# Mutating a minibinder against a dienelactone hydrolase domain-containing protein

The target is a dienelactone hydrolase domain-containing protein from Pentapetalae.

Target sequence: MSGPQCCANPPTLNPNGGAGHVEKLGGLNAYVTGSPDSKLAVLLISDIHGYEAPNLRKLADKVAAAGFYVGVPDFFHGDPYVADGGKPLQEWIKDHGVDKGFEEAKPVIQALKSKGITSIGAAGFCWGAKVVVQLAKREFIQAAVLLHPSFVTVDDIKGVEVPLSILGAEIDRLSPPVLVKEFEEALNAKSGVDSFVKIFPKVAHGWTVRYNVEDETAVKAAEEAHQNLLEWFAKYVK

Starting binder sequence: QTVEELMKIFKYMVQNPDMTMQDAQRLFDELGLDEDIKSAFMIVFYALAENDYDAEDDLENVEEFFRDFLNQ

The predicted pose of the binder on its target:
């Protein structure tokens, strides 16, 4: 089968990647990039492969270049999922539950506010989408993006209080198009919550951060989602 | 025995790679699975979807997961 990038294409992790650096943010190590003087921040909450994934850090630098202070926190405390790492994914997930991620994200939000940040967007990829959808309340952040979400339910979507974009893959067993359309219906029924939902053709779960950089078609497909993410945050994180 | 029944369902899921999360949830409802068991299967489905399980070692790891779950 030619076409979409395989969603099980794990990254080669690089702790020294990107234009930024690692520092503590709300008790977590975090890759940070962009001007520390910005009043606007974006959090990128990773998939299971964690915050050292090169394509995720490239996206963080791209968001920072658009004028945001960007943080990519380590929700896995140095224990990202590694294929052939001796721990099966179903066992790994027991140690790295999405509810723990949401609880650990709250001090990160507070740390950003303490730095003088006045407007916060958050984007979540796969595993991270479940964390972000729980953060999508007025008390925490001002705008959210979910990318090829995992573990997200219609009830999660009904609880969203801020502008939300959902960027889904046509080929996705975890959030198939039929489920993403149910999310869209739930969002359209809400009053006072702006939304943008798009199902991208010919791409698979994980395409926005697990693409092969040497595959021009895969890069273009990922960049389309990145552009939508940037436009969303430019509109609402002010 | 109960592990054997869960592994039978898991092997069916492996043999049906086009199955989505909604398809799996419908199957669990049709089989009358308890909510705790459905939750365990959702974890296993997630792992299958991310890793495309098919090897003998993968089956043993899933079986151990179910055994530990049922012994809680």
């Amino acid at each position: 089968m030619s076409g979409p990038q395989c969603c099980a294409n794990p990254p080669t992790l690089n702790p020294n990647g990107g234009a930024g650096h690692v520092e503590k943010l709300g008790g977590l190590n975090a890759y940070v990039t962009g001007s520390p003087d910005s009043k606007l921040a974006v959090l990128l909450i990773s998939d299971i492969h964690g915050y050292e994934a090169p394509n995720l850090r490239k996206l963080a630098d791209k968001v920072a270049a658009a004028g945001f202070y960007v943080g990519v926190p380590d929700f896995f405390h140095g224990d990202p999922y590694v294929a052939d790492g001796g721990k099966p994914l179903q066992e790994w997930i027991k140690d790295h539950g999405v509810d723990k991620g949401f609880e650990e994200a709250k001090p990160v939000i507070q740390a950003l506010k303490s730095k003088g940040i006045t407007s916060i967007g958050a984007a979540g990829f796969c595993w991270g989408a479940k964390v972000v959808v729980q953060l999508a309340k007025r008390e925490f952040i001002q705008a959210a993006v979910l990318l090829h979400p995992s573990f997200v339910t219609v009830d999660d979507i009904k609880g969203v209080e801020v502008p939300l974009s959902i960027l889904g893959a046509e080929i996705d067993r975890l959030s198939p198009p039929v489920l993403v359309k149910e999310f869209e219906e739930a969002l359209n029924a809400k009053s006072g919550v702006d939304s943008f939902v798009k199902i991208f053709p010919k791409v698979a779960h994980g395409w926005t951060v697990r693409y092969n950089v040497e595959d021009e078609t895969a890069v273009k497909a990922a960049e389309e989602a990145h552009q939508n993410l940037l436009e969303w945050f430019a509109k609402y994180v002010k | 025995q109960t592990v054997e029944e869960l592994m039978k369902i898991f092997k069916y899921m492996v043999q049906n790679p086009d199955m989505t999360m909604q398809d799996a949830q419908r199957l669990f409802d049709e089989l009358g699975l308890d909510e705790d068991i459905k939750s365990a299967f959702m974890i296993v489905f997630y792992a299958l979807a991310e890793n495309d399980y098919d090897a003998e070692d993968d089956l043993e790891n899933v079986e151990e997961f179910f055994r530990d779950f049922l012994n809680q």

All structures and binding outcomes here are computed predictions, not measurements.

## A47V, E50P and N51G

Together, A47V, E50P and N51G are expected to weaken the complex with the target greatly. In helix 3 of the starting binder, A47 rests against target L89 and Q90. Binder E50 touches target L89, hydrogen-bonds to H205 and forms a salt bridge with R210, while binder N51 hydrogen-bonds to target Y81.

The mutant cannot be placed reliably on the target. Proline and glycine remove those polar side chains and tend to destabilize helices, and valine adds bulk, so any of them could be responsible. The starting design remains the reference, the best design so far, on which each new mutant is built.

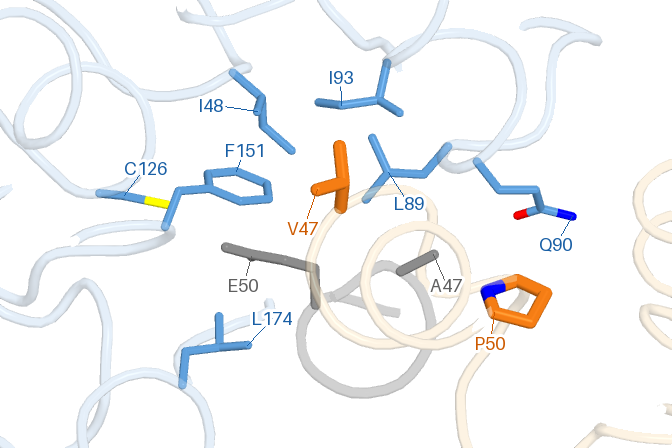
E50P and A47V, overlaid on the earlier pose near target L89, Q90 and I93, with old side chains gray, new ones orange and target residues blue. These views use one predicted model apiece and draw its polar contacts as dashes; the text counts only contacts that most of the models share.

## Y46F

The Y46F mutant is predicted to outperform the reference by a wide margin. Binder position 46, on helix 3, sits in a pocket formed by target I48, L89, I93, C126, S150, F151 and L174, and both rings touch all these residues. The lining is mostly nonpolar, so phenylalanine probably keeps the aromatic fit while avoiding the cost of burying a hydroxyl.

Elsewhere, binder T20 gains contact with target R173, binder E50 reaches target I48, and binder Y53 hydrogen-bonds to the backbone of target L89. Y46F is carried forward into the new reference.

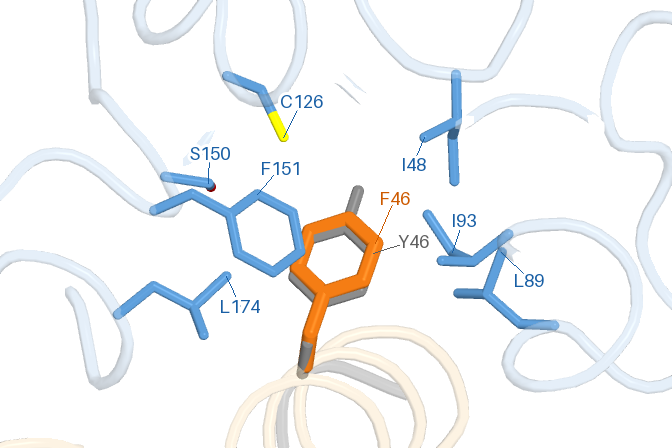
Y46F among target I48, L89, I93, C126, S150, F151 and L174.

## Y53L

If Y53L is introduced, the prediction for binding is essentially no change. From a binder loop, Y53 lies against target Q90 and hydrogen-bonds to it and to the backbone of target L89. Leucine keeps no lasting contact. These bonds apparently add little, perhaps because water can satisfy the same groups about as well. The reference keeps Y53.

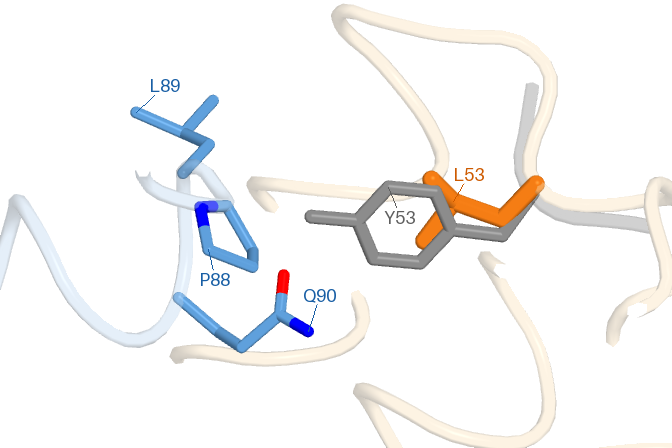
Y53L with target P88, L89 and Q90.

## N61R

Note that N61R is expected to weaken the complex severely. Both side chains reach from binder helix 4 to target P88, so the local contact does not explain the result. Farther away, binder F46 loses target I93, and binder Q22 and Y53 lose their hydrogen bonds to the backbones of target L179 and L89, respectively. The long, charged arginine may shift how the binder sits. It is not kept.

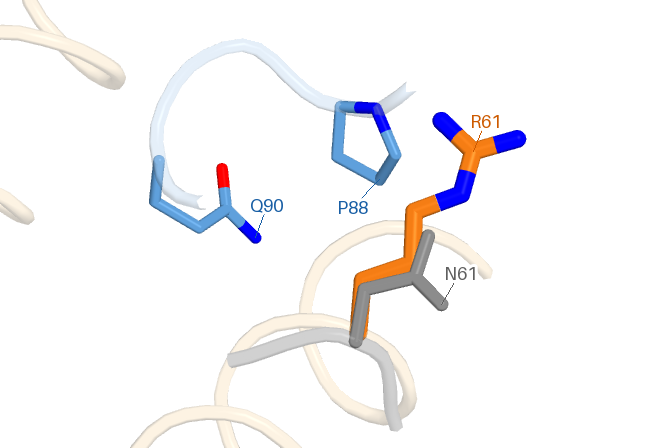
N61R with target P88 and Q90.

## Q22F, F46L and D68P

The set Q22F, F46L and D68P falls far below the reference in predicted binding. In the reference, Q22 on binder helix 2 hydrogen-bonds to target E182 and the backbone of L179. Binder F46 fills the pocket, and D68 on helix 4 forms a salt bridge with target K94, though it lies near the like charge of target E91.

No dependable bound arrangement emerges for the mutant. Lost hydrogen bonding at 22, a smaller pocket residue and a proline within a helix are all plausible causes. The reference stands.

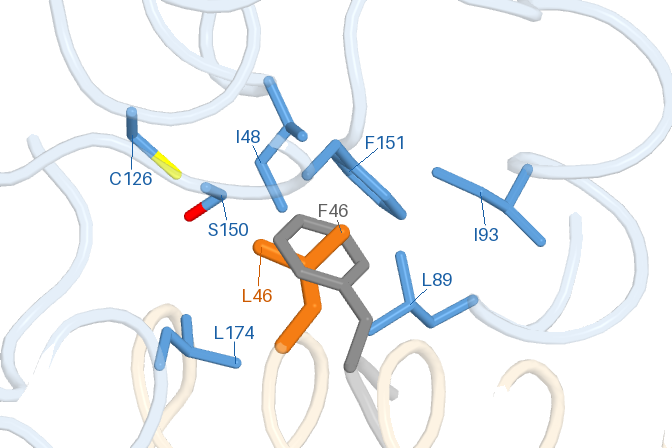
F46L with target I48, L89, I93, F151 and L174.

## A47G

With A47G, the computed verdict for binding is a large impairment. The methyl group of binder A47 nestles against target L89 and Q90, whereas glycine only grazes L89. Binder Q22 also loses its hydrogen bond to the backbone of target L179. Removing the methyl probably leaves a gap and makes helix 3 more flexible, which suggests that even a tiny side chain can matter. Alanine stays.

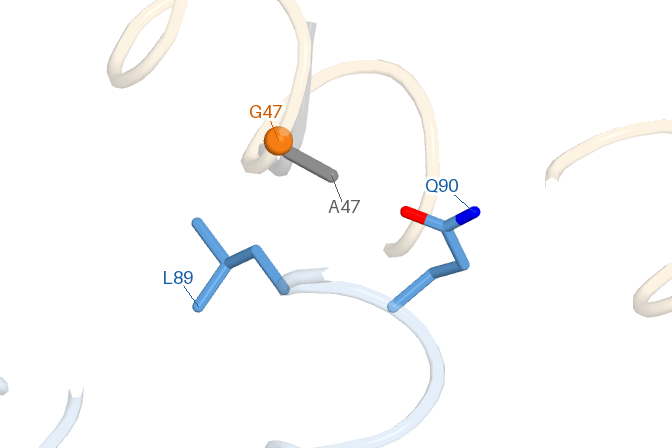
A47G with target L89 and Q90.

## M19Q, F65V and D68N

M19Q, F65V and D68N are expected to make the complex much weaker. Binder loop residue M19 bonds to target R173 through its backbone, which glutamine could in principle also do. On helix 4, binder F65 covers target Q90 and K94, and binder D68 pairs with that same lysine.

The mutant's placement is uncertain. Valine offers less surface, and asparagine gives up the salt bridge even as it relieves repulsion from target E91, but the effects cannot be separated. None is retained.

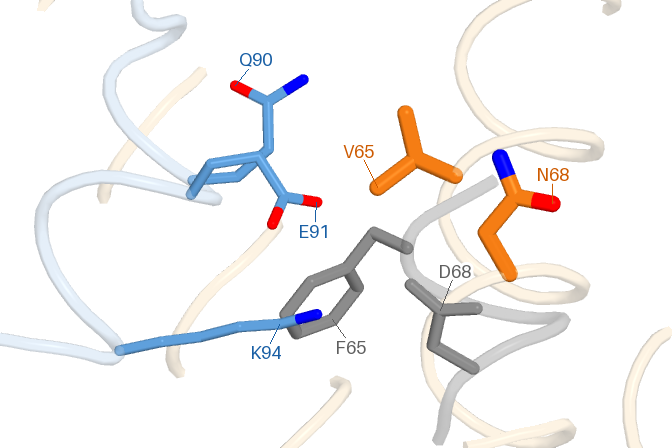
F65V and D68N with target Q90, E91 and K94.

## N16Y, Q22I and A47D

The mutant carrying N16Y, Q22I and A47D is predicted to underperform the reference. Binder loop position 16 only brushes target R173, before and after. Binder I22 lies against target V178 and L179 but lacks glutamine's hydrogen bonds. Binder D47 keeps alanine's contacts and adds a hydrogen bond to target Q90.

Meanwhile, binder F46 loses target I93, and binder Y53 loses its packing against target Q90 and its bond to L89. Lost polar contacts, or a charge in the snug site at 47, may outweigh the gains. The reference is unchanged.

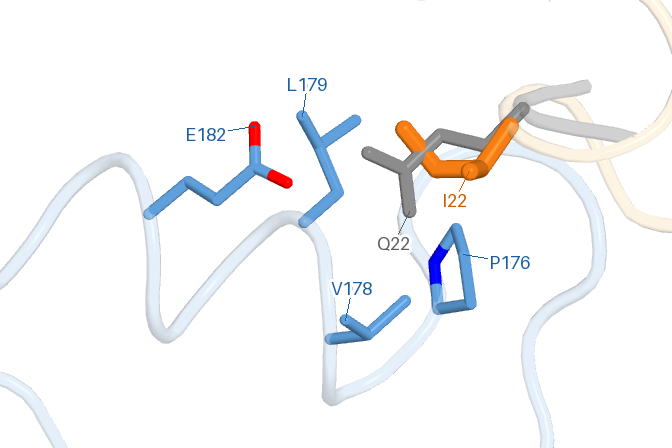
Q22I with target P176, V178, L179 and E182.

## F46Y, L48S and Y53H

If F46Y, L48S and Y53H are introduced, binding is predicted to suffer. Binder Y46 touches the same pocket residues as phenylalanine. On helix 3, binder L48 only skims target R173, and serine has no stable contact. Binder H53 gives up tyrosine's hold on target L89 and Q90, and binder Q22 loses its bond to target L179. The returning hydroxyl at 46 is a likely contributor, given the result for Y46F alone. The set is dropped.

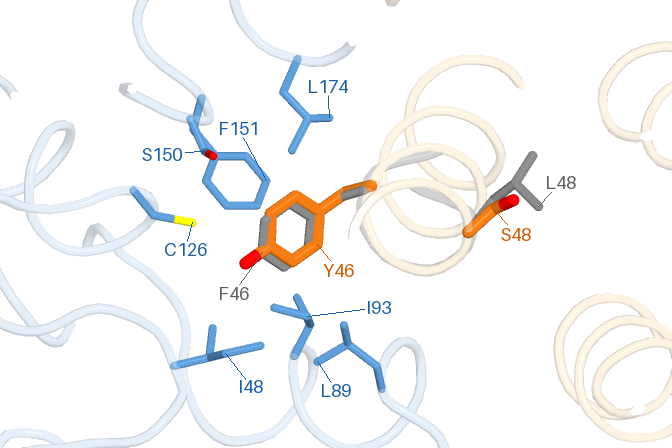
F46Y and L48S with target I48, L89, I93, F151 and L174.

## A47K

Note that A47K is expected to weaken the complex sharply. Binder A47 fits closely against target L89 and Q90, and with lysine there the binder has no convincing position on the target. The long, charged chain probably cannot be accommodated. Taken with A47G, this suggests a site that needs filling but has little spare room. The reference keeps A47.

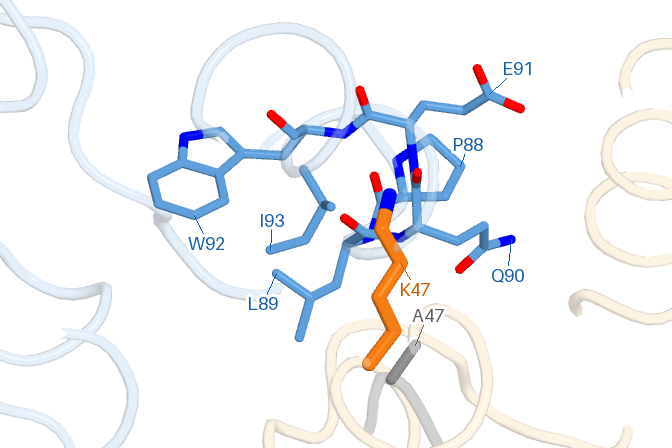
A47K, overlaid on the earlier pose near target P88, L89, Q90, E91, W92 and I93.

## I43Y, F46W and A49M

In modelled binding, the combination I43Y, F46W and A49M trails far behind the reference. Each enlarges a side chain on binder helix 3. Y43 keeps target I93 but trades Q90 for F151, W46 loses target C126 and S150, and M49 touches target R173 as well as L174.

Binder E50 and N51 gain contacts with target L174 and L89, respectively, but binder F45 comes away from target R173 and L174, and binder Q22 loses its bond to target L179. The combined bulk may keep the helix from seating fully. None of these mutations is kept.

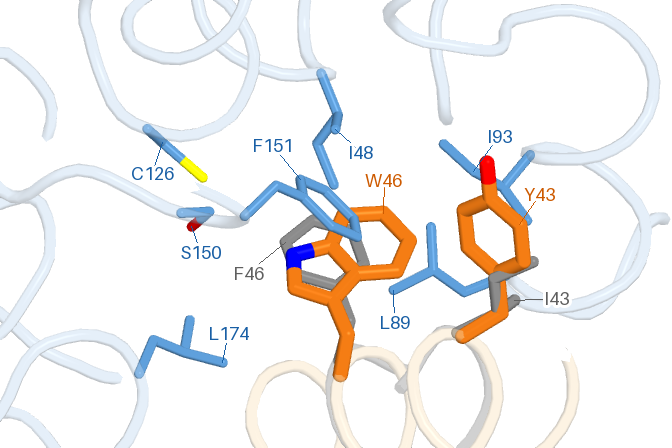
F46W and I43Y with target I93, C126, S150, F151 and L174.

## I43R

With I43R, the predicted verdict is a severe impairment of binding. On helix 3, binder I43 contacts target Q90 and I93, while arginine keeps only I93. Binder P17 and M21 lose their backbone hydrogen bonds to target R173. Binder T20 leaves that arginine and gains target L179, and binder Q22 reaches target V154. A long, charged residue in place of a compact hydrophobe seems to displace even distant parts of the interface. I43 stays.

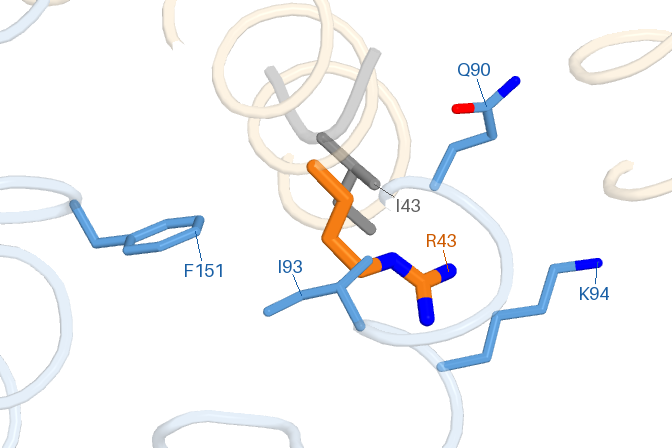
I43R with target Q90, I93, K94 and F151.

## E50D, Y53E and N61Y

E50D, Y53E and N61Y are expected to weaken the complex greatly. In the reference, binder E50 lies along target I48 and L89 and pairs with R210, binder Y53 bonds to target L89 and Q90, and binder N61 meets target P88.

The mutant yields no trustworthy bound structure. Aspartate may be too short for the salt bridge, and tyrosine may be too large at 61, as arginine may have been. The effect of the new charge at 53 is unknown. The reference holds.

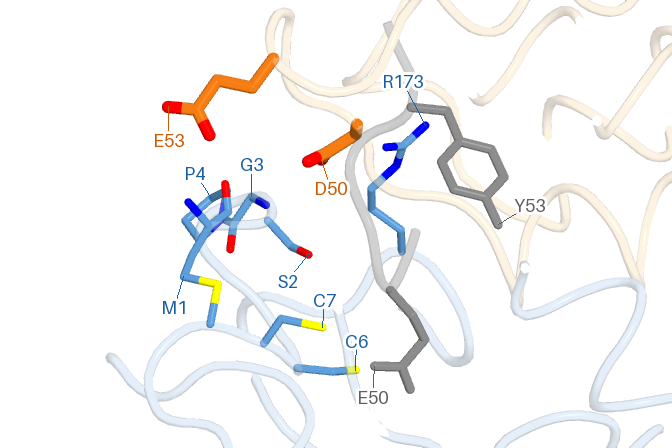
E50D and Y53E, overlaid on the earlier pose, with target M1, S2, G3, P4, C6, C7 and R173.

## L48N

The L48N mutant is computed to bind less well than the reference. Binder L48 hardly reaches target R173, whereas asparagine hydrogen-bonds to target Q90. Binder M13 and Q22 gain bonds to target R173 and V154, respectively. However, binder T20 loses target R173 and P176, and binder M21 loses its backbone bond to target R173. Leucine may support the binder's own fold, so that a polar replacement rearranges the interface. L48 is retained.

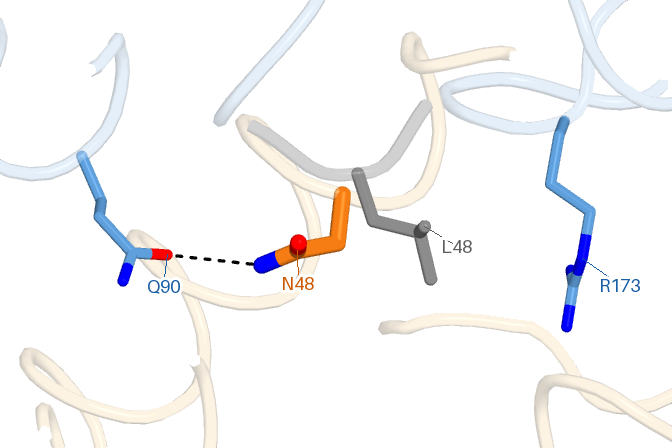
L48N with target Q90 and R173.

## F45T, F46M and A47F

If F45T, F46M and A47F are introduced, a large loss of binding is predicted. These neighbours lie on binder helix 3, with F45 against target R173 and L174, F46 in the pocket and A47 against target L89 and Q90. The mutant's position is too uncertain to assign contacts. It plausibly removes rings from places that suit them and adds one where space is short. The set is discarded.

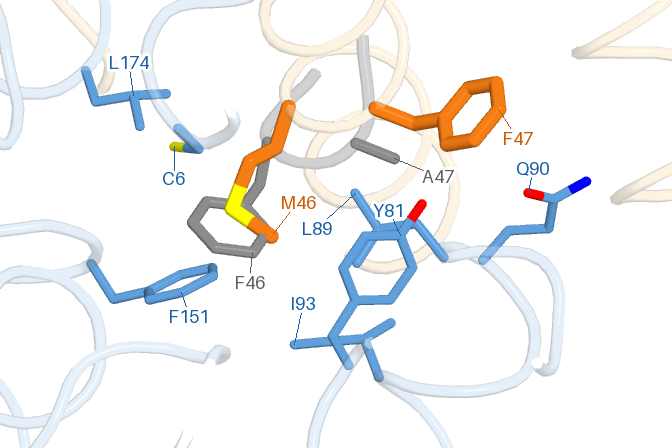
F46M and A47F with target Y81, L89, Q90, I93, F151 and L174.

## M42P, F45I and F46I

M42P, F45I and F46I are expected to leave the complex far weaker. Binder M42 makes only glancing contact with target F151, but proline could distort helix 3. The branched isoleucines may also be poor substitutes for the flat rings that lie against target R173 and L174 and fill the pocket. With no reliable model of this complex, the cause remains open. The reference stays as it is.

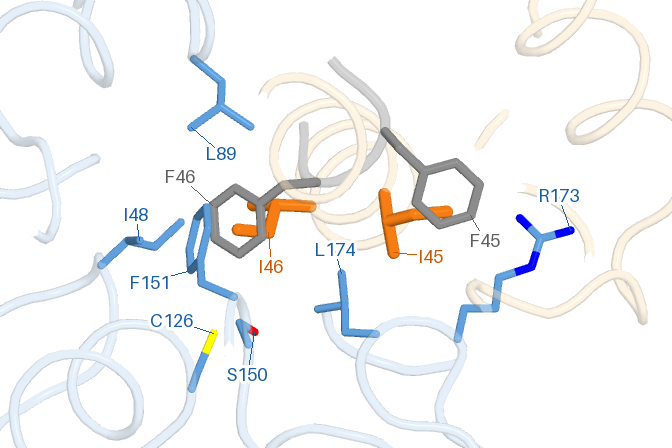
F46I and F45I with target I48, L89, F151, R173 and L174.

## Q22Y, Y53L and F69W

The set Q22Y, Y53L and F69W is predicted to outperform the reference. On helix 2, binder Y22 spreads across target V178, L179 and E182. It gives up glutamine's bond to the L179 backbone but still hydrogen-bonds to E182. Binder L53 only grazes target Q90, and position 69 on helix 4 has no persistent target contact with either side chain.

Tyrosine's mix of broad packing and a hydrogen bond donor, which phenylalanine and isoleucine cannot offer, is a plausible explanation. Y53L alone made little difference, but W69 could act within the binder, so Q22Y cannot take sole credit. All three are carried forward.

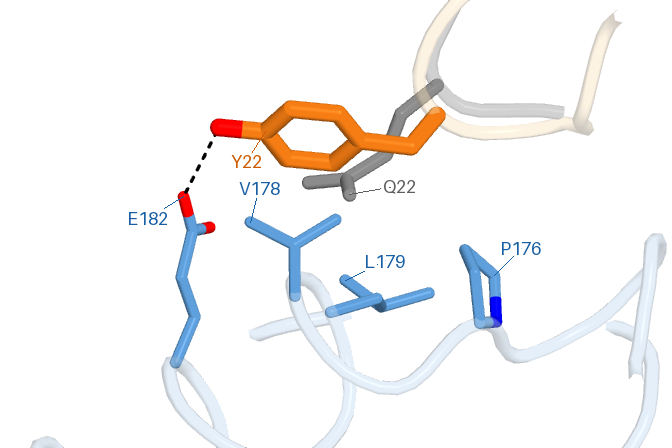
Q22Y with target P176, V178, L179 and E182.

## What the target wants from a binder

The best design overall carries Q22Y, Y46F, Y53L and F69W. Its interface is modelled with confidence, and it is predicted to bind far better than the starting design.

Final binder sequence: QTVEELMKIFKYMVQNPDMTMYDAQRLFDELGLDEDIKSAFMIVFFALAENDLDAEDDLENVEEFFRDWLNQ

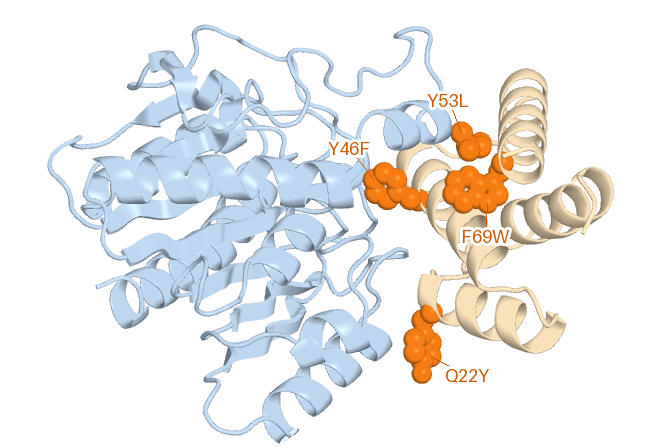
The whole final complex, with the target pale blue, the binder pale orange and the side chains of Y22, F46, L53 and W69 as orange spheres.

The predictions favor an interface built around binder helix 3, with phenylalanine at 46 in the target's mostly nonpolar pocket, a compact hydrophobe at 43 and alanine at 47. They also favor leucine at 48, despite its slight target contact, and asparagine over arginine at 61. Position 53 tolerates leucine in place of tyrosine.

Other preferences are less certain because they rest on combined mutations. These are a ring at binder 45 against target R173 and L174, glutamate at binder 50 reaching target R210, a ring at binder 65 over target Q90 and K94, and tyrosine at binder 22 bonding to target E182. The favored models also preserve the backbone hydrogen bonds from binder P17, M19 and M21 to target R173.

The predictions argue against a ring hydroxyl at binder 46, glycine at 47, and long, positively charged side chains at 43, 47 or 61. More tentatively, they disfavor prolines in the binder's contacting helices and several bulky replacements at once around the pocket.